The target is a response regulator receiver domain-containing protein.

Target sequence: MKILVVEDDEVTLKALEYRLRLSGYDISIASDGEVATKLIKGETFDLIVSDILMPHANGMELLNLVRREMKLSTPFIVMSFLGQPGNTRKAMEIGASDYVEKPIDVDELIAKIEKYKR

Starting minibinder sequence: MKNKIKLSKKEKRDQLKFLVKLLELAIKKLEKKDDPEKAYEWMSNIAGQLEVPGLDEIAEEVEEEMEKTSKTSDYIKLMRKLIKKLKKKLQ

In silico complex, binder last:
Amino acid sequence: MKILVVEDDEVTLKALEYRLRLSGYDISIASDGEVATKLIKGETFDLIVSDILMPHANGMELLNLVRREMKLSTPFIVMSFLGQPGNTRKAMEIGASDYVEKPIDVDELIAKIEKYKR
Amino acid sequence: MKNKIKLSKKEKRDQLKFLVKLLELAIKKLEKKDDPEKAYEWMSNIAGQLEVPGLDEIAEEVEEEMEKTSKTSDYIKLMRKLIKKLKKKLQ
Repeated sequence: MKILVVEDDEVTLKALEYRLRLSGYDISIASDGEVATKLIKGETFDLIVSDILMPHANGMELLNLVRREMKLSTPFIVMSFLGQPGNTRKAMEIGASDYVEKPIDVDELIAKIEKYKR
Repeated sequence: MKNKIKLSKKEKRDQLKFLVKLLELAIKKLEKKDDPEKAYEWMSNIAGQLEVPGLDEIAEEVEEEMEKTSKTSDYIKLMRKLIKKLKKKLQ
């Protein structure tokens, strides 16, 4: 299962990458929306996990790219801090497949990823 | 089967080495910028990485200390203490 993880926080991104690779997933990482966009356009992913709010990369923009521009049904999980419930609801309305709350419980994230394994 | 299964001895050692390096990176960033919310977020992620057989006691201690911790400087102290414990496990 090939997964793209998008997160601008280096510590969080490295922690997620390591734990997900240890669980047997094929992980690609992007630390900003420009890198994420290039990867999404150049490769096929089985699932995308993206932070919803990033200062220089917007997870909503990535979701719109995948759903509206590229018209892909790729499972898209958003990571959101609890204090931003309106953004989570908006992402789900645009077509996000699921969400996880930050600070990330990696076991919860893995359980949600497994729901979309084919 | 996919892996909720125990890690090999080598995989446990590799994980401990990774966590030490990750903690060192976190400390370096916090020394440059006071950010208790990021410190909390990073410690929560790292504590989750410790929830494996053989490291559960350390994970529990970290979680207990986090409940008492609110300042960036206190998170740095906790991270340094954790580094020492992980390095001792590597010996």

All structures and binding outcomes described here are computational predictions, and none has been measured.

What happens when the binder's glutamine 15 is changed to arginine? The variant ranks better. In the first helix, Gln15 rests against target Tyr18 and hydrogen-bonds to it through the backbone. Arg15 lies against target Arg19 instead, and binder Leu7 loses touch with target Leu22. Since two positive charges now sit close together, the contacts do not readily explain the gain. This variant becomes the parent sequence, the best design so far and the basis for further replacements.

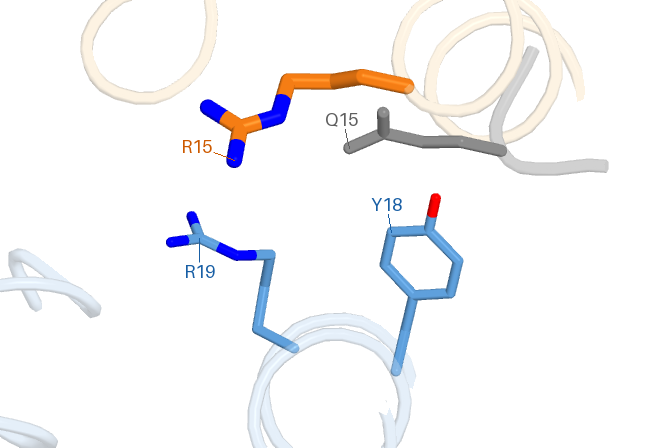
Glutamine 15 to arginine near target Tyr18 and Arg19, with the old side chain gray, the new one orange and target residues blue. These views use one predicted model apiece and draw its polar contacts as dashes; the text counts only contacts that most of the models share.

How does the binder fare with lysine 38 to asparagine and glutamine 49 to tyrosine? It ranks far worse. In the parent's second helix, Lys38 forms a salt bridge with target Asp9, and Gln49 meets target Arg19. The variant has no reliably predicted binding position. The lost charge, the bulky ring or both could be responsible.

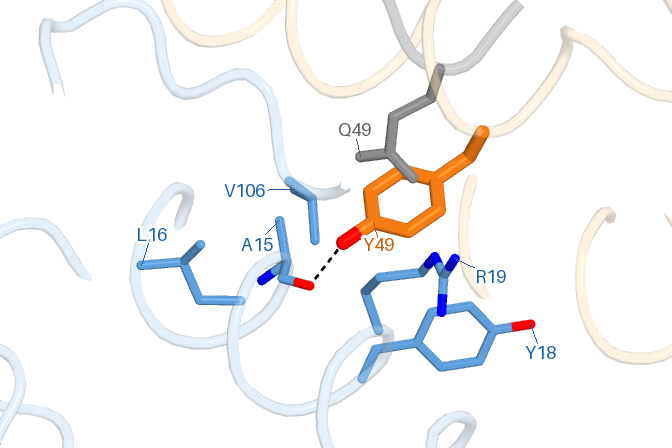
Glutamine 49 to tyrosine, with target Ala15, Leu16, Tyr18, Arg19 and Val106.

What about leucine 22 to proline together with glutamate 41 to valine? This pair ranks far worse, and its placement on the target is uncertain. The parent's Leu22 touches target Val11, while Glu41 pairs with target Lys102 and lies against Phe81 and Pro103. Proline may disrupt the first helix, and valine cannot form the salt bridge, but their effects are not separated here.

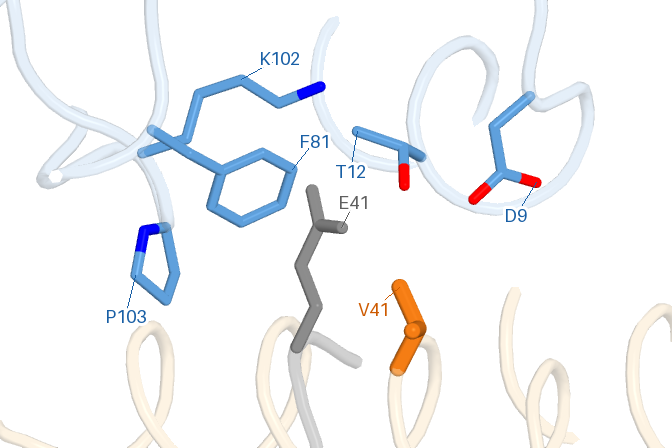
Glutamate 41 to valine, with target Asp9, Thr12, Phe81, Lys102 and Pro103.

What follows from glutamate 41 to asparagine plus asparagine 45 to glycine? The result ranks worse than the parent sequence. Asn41 only grazes target Phe81 and Pro103 and has no salt bridge to Lys102. Gly45 gives up Asn45's hydrogen bond to the backbone of target Ile104, and binder Lys38 fits less closely against target Asp9. Either replacement could contribute, and glycine may also loosen the second helix.

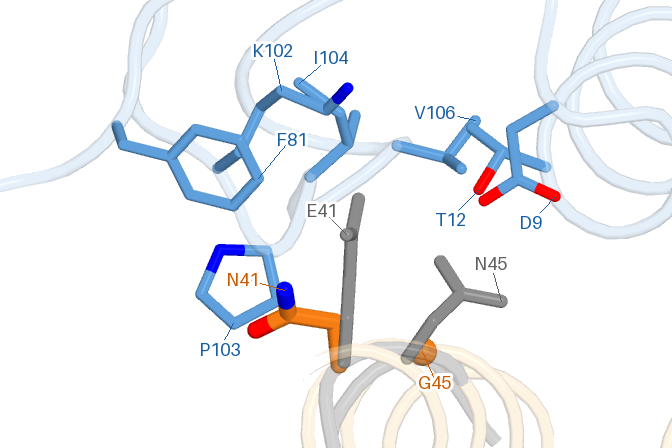
Glutamate 41 to asparagine and asparagine 45 to glycine, near target Phe81, Lys102, Pro103 and Ile104.

How does glutamate 41 to leucine do alone? It ranks far worse, with no dependable model of the complex. Leucine removes a negative charge near target Asp9, but it cannot pair with target Lys102. That pairing probably matters more than any repulsion relieved.

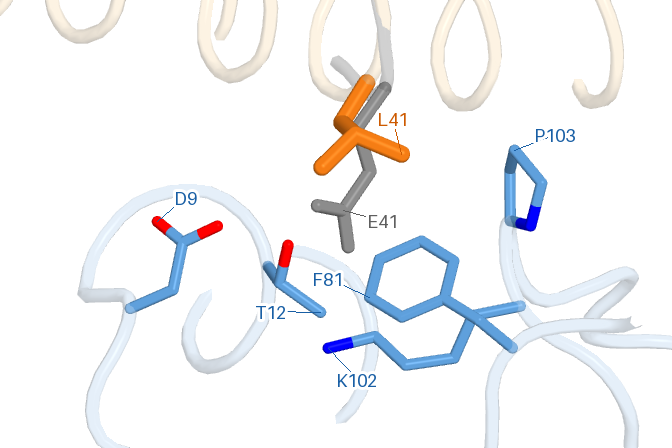
Glutamate 41 to leucine, overlaid on the parent's pose near target Asp9, Phe81, Lys102 and Pro103.

What does arginine 15 to phenylalanine do? The ranking stays about the same. Phe15 trades target Arg19 for Tyr18, adding a backbone hydrogen bond there. Binder Leu7 and Glu11 reach target Leu22, and binder Gln49 reaches target Val106, while Lys38 loses its close fit against target Asp9. The added contacts bring no net benefit, and Arg15 stays.

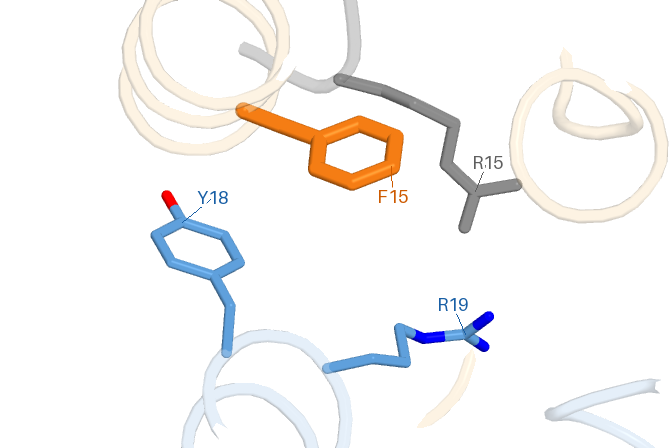
Arginine 15 to phenylalanine, beside target Tyr18 and Arg19.

And leucine 22 to histidine? This variant ranks far worse and cannot be placed on the target with confidence. Binder Leu22 makes a hydrophobic contact with target Val11, which a more polar ring probably suits poorly.

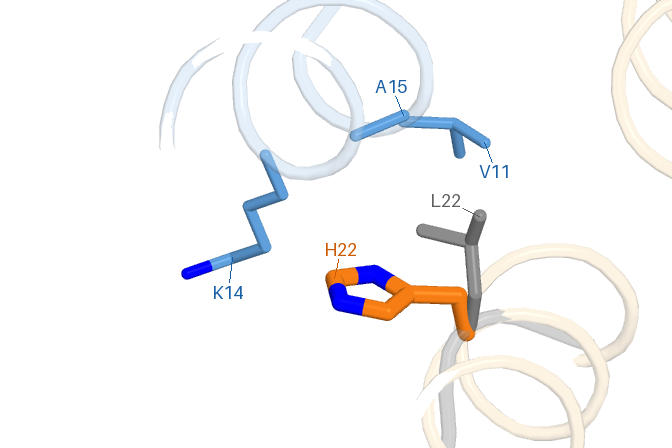
Leucine 22 to histidine, overlaid on the parent's pose beside target Val11, Lys14 and Ala15.

What comes of combining arginine 15 to glutamate with phenylalanine 18 to leucine? The combination ranks far worse, and no clear binding arrangement emerges. Glutamate could in principle attract target Arg19, but the variant also loses the Phe18 ring that covers target Ala15 and Tyr18. The cost cannot be assigned to either replacement alone.

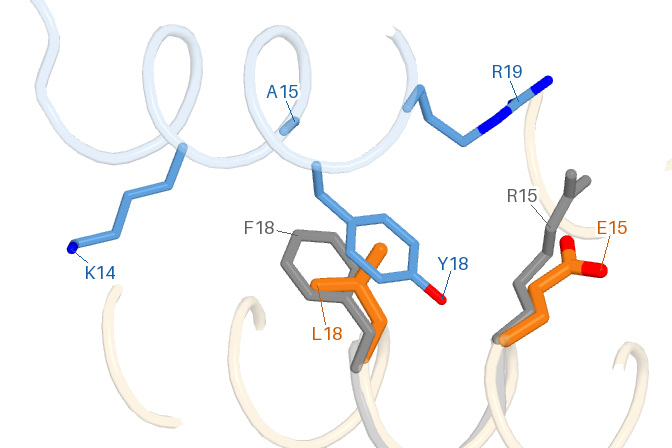
Arginine 15 to glutamate and phenylalanine 18 to leucine, overlaid on the parent's pose near target Lys14, Ala15, Tyr18 and Arg19.

Where do glutamate 41 to alanine and tryptophan 42 to arginine leave the design? It ranks far worse. The parent's Trp42 hydrogen-bonds to target Asp9 and lies against both Asp9 and Val11. Arg42 still touches Val11 and forms a salt bridge with Asp9, but binder Lys38 loses its own bridge to that residue. Ala41 cannot pair with target Lys102 and only brushes Pro103. The new charge pair apparently fails to cover these losses.

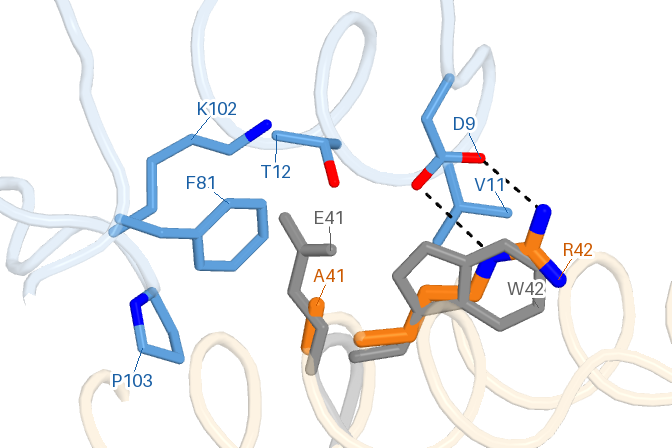
Glutamate 41 to alanine and tryptophan 42 to arginine, near target Asp9, Val11, Lys102 and Pro103.

What is the effect of arginine 15 to tyrosine with lysine 29 to serine? Together they rank far worse, leaving the binder's position unresolved. Lys29, in the first helix, forms a salt bridge with target Glu10 that short, neutral serine cannot reproduce. Replacing Arg15 beside target Arg19 may matter as well.

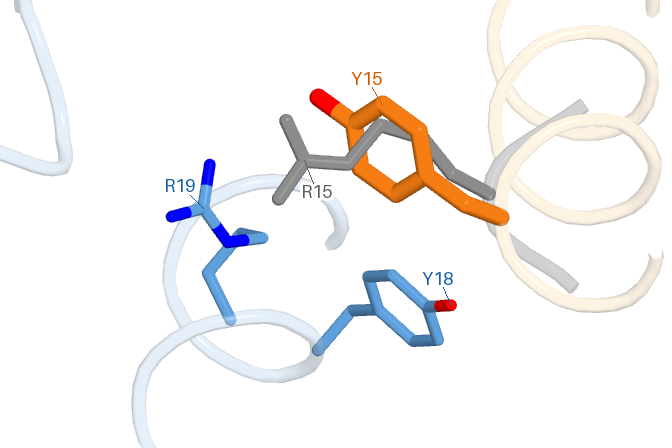
Arginine 15 to tyrosine, overlaid on the parent's pose beside target Tyr18 and Arg19.

How do phenylalanine 18 to leucine and lysine 29 to arginine compare with the parent sequence? They rank far worse, without a trustworthy bound structure. Leucine is still hydrophobic and arginine still positive, so shape may matter against target Ala15 and Tyr18, against target Glu10, or at both sites. Both variants carrying binder Leu18 fare badly, though neither isolates it.

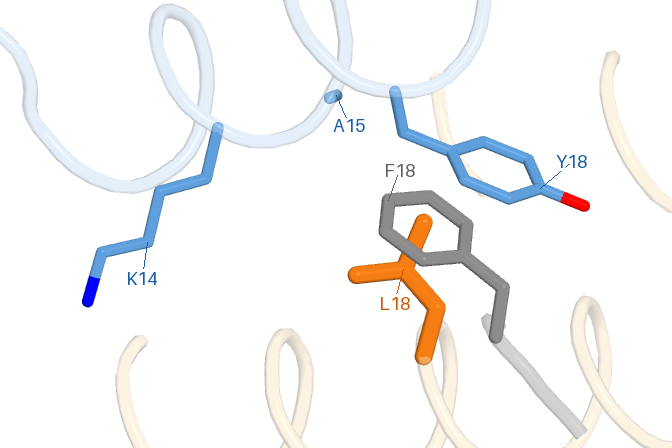
Phenylalanine 18 to leucine, with target Lys14, Ala15 and Tyr18.

What does arginine 15 to tyrosine do by itself? It ranks far worse. Tyr15 touches target Tyr18 and Arg19, and binder Ile5 reaches target Leu22. In the second helix, however, Lys38 and Glu41 lose their snug contacts with target Asp9 and Pro103, respectively. The binder may shift, although the contacts do not clearly explain why tyrosine fares so differently from phenylalanine. The earlier pairing with Ser29 therefore says little about Lys29.

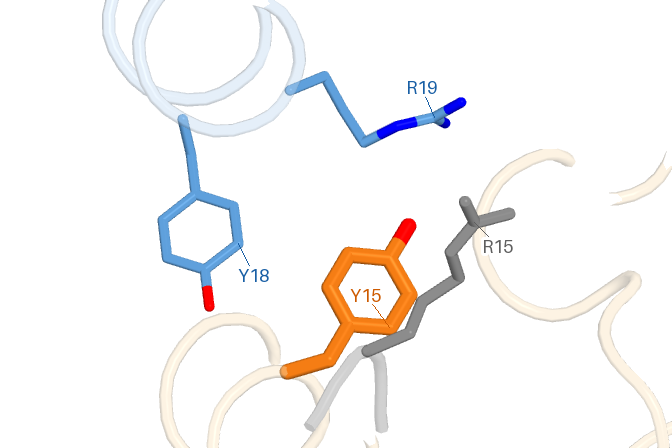
Arginine 15 to tyrosine, with target Tyr18 and Arg19.

What if the replacements are phenylalanine 18 to tyrosine and leucine 22 to phenylalanine? The variant ranks far worse, and how it would sit on the target is unclear. Both add bulk where the parent meets the target helix bearing Val11, Ala15 and Tyr18. Crowding is a plausible cause, as is burial of the new hydroxyl.

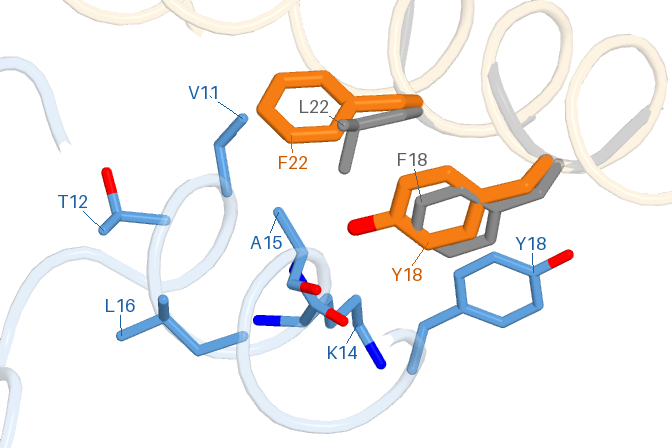
Phenylalanine 18 to tyrosine and leucine 22 to phenylalanine, overlaid on the parent's pose near target Val11, Ala15 and Tyr18.

How does the design respond to lysine 2 to arginine and asparagine 45 to isoleucine? It ranks better. Binder position 2, in a loop, makes no lasting target contact with either side chain. Ile45 exchanges the hydrogen bond to target Ile104's backbone for contact with target Thr12, whose methyl group may suit a nonpolar neighbor. That makes Ile45 the likelier contributor, though it is not tested alone. Both replacements enter the parent sequence.

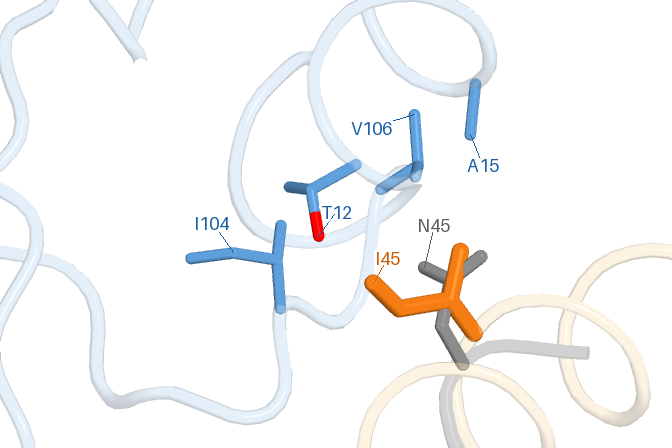
Asparagine 45 to isoleucine, with target Thr12, Ala15, Ile104 and Val106.

What does arginine 15 to phenylalanine do in this new parent sequence? Here it ranks worse. Arg15 now already makes the backbone hydrogen bond to target Tyr18. Phe15 keeps that bond and leans on Tyr18 instead of Arg19. Binder Ile5 and Leu7 reach target Leu22, and Phe18 reaches target Lys14, but Ile45 leaves target Thr12. That loss may explain why a previously neutral replacement now carries a cost.

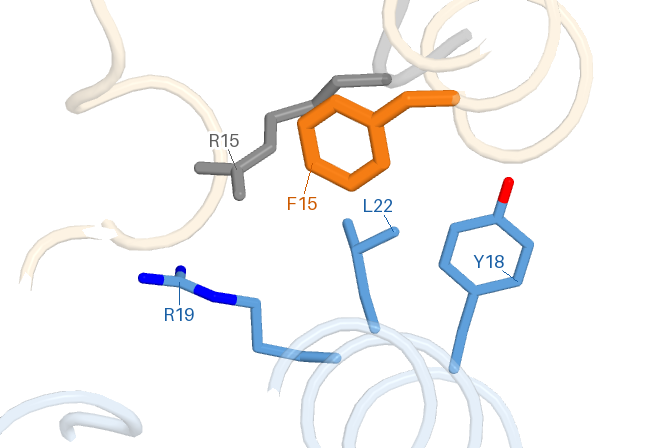
Arginine 15 to phenylalanine, with target Tyr18, Arg19 and Leu22.

What happens with lysine 28 to arginine? The variant ranks about level with the parent sequence. Neither side chain at this first-helix position makes a consistent target contact, and the charge is unchanged. Lys28 is kept.

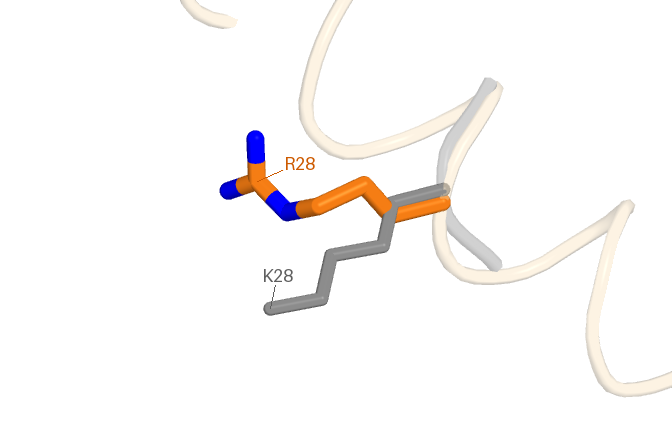
Lysine 28 to arginine, with no target residue close enough to be drawn.

The best design overall carries lysine 2 to arginine, glutamine 15 to arginine and asparagine 45 to isoleucine. It ranks far better than the starting sequence, and its interface is predicted with confidence.

Final sequence: MRNKIKLSKKEKRDRLKFLVKLLELAIKKLEKKDDPEKAYEWMSIIAGQLEVPGLDEIAEEVEEEMEKTSKTSDYIKLMRKLIKKLKKKLQ

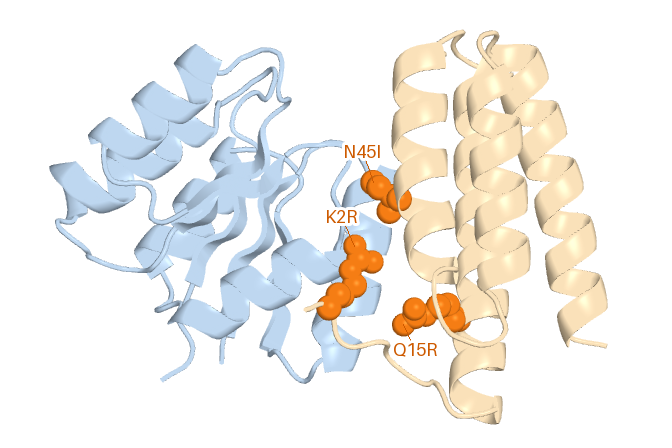
The final complex, with the target pale blue, the binder pale orange and side chains that differ from the start as orange spheres.

For this target, the predictions favor two binder helices that combine closely fitted hydrophobic side chains with flanking salt bridges. On the first, Phe18, Leu22 and Leu25 cover the target helix around Val11, Ala15 and Tyr18, and Lys29 pairs with target Glu10. Arginine is the preferred residue tried at position 15, despite nearby target Arg19. On the second, the predictions favor an acidic Glu41 for target Lys102, a positive Lys38 and a hydrogen-bonding Trp42 for target Asp9, and probably a nonpolar Ile45 against target Thr12. Binder Tyr40 and Ser44 rest on target Pro103 but, like Leu25, are untested.

The clearest replacements to avoid are leucine at 41, histidine at 22 and tyrosine at 15, each of which ranks far worse alone. Changes at 18, 29, 38, 42 and 49 also warrant caution, though that evidence comes only from paired replacements. Extra contacts with target Leu22 bring no predicted gain in variants that also loosen the second helix's fit.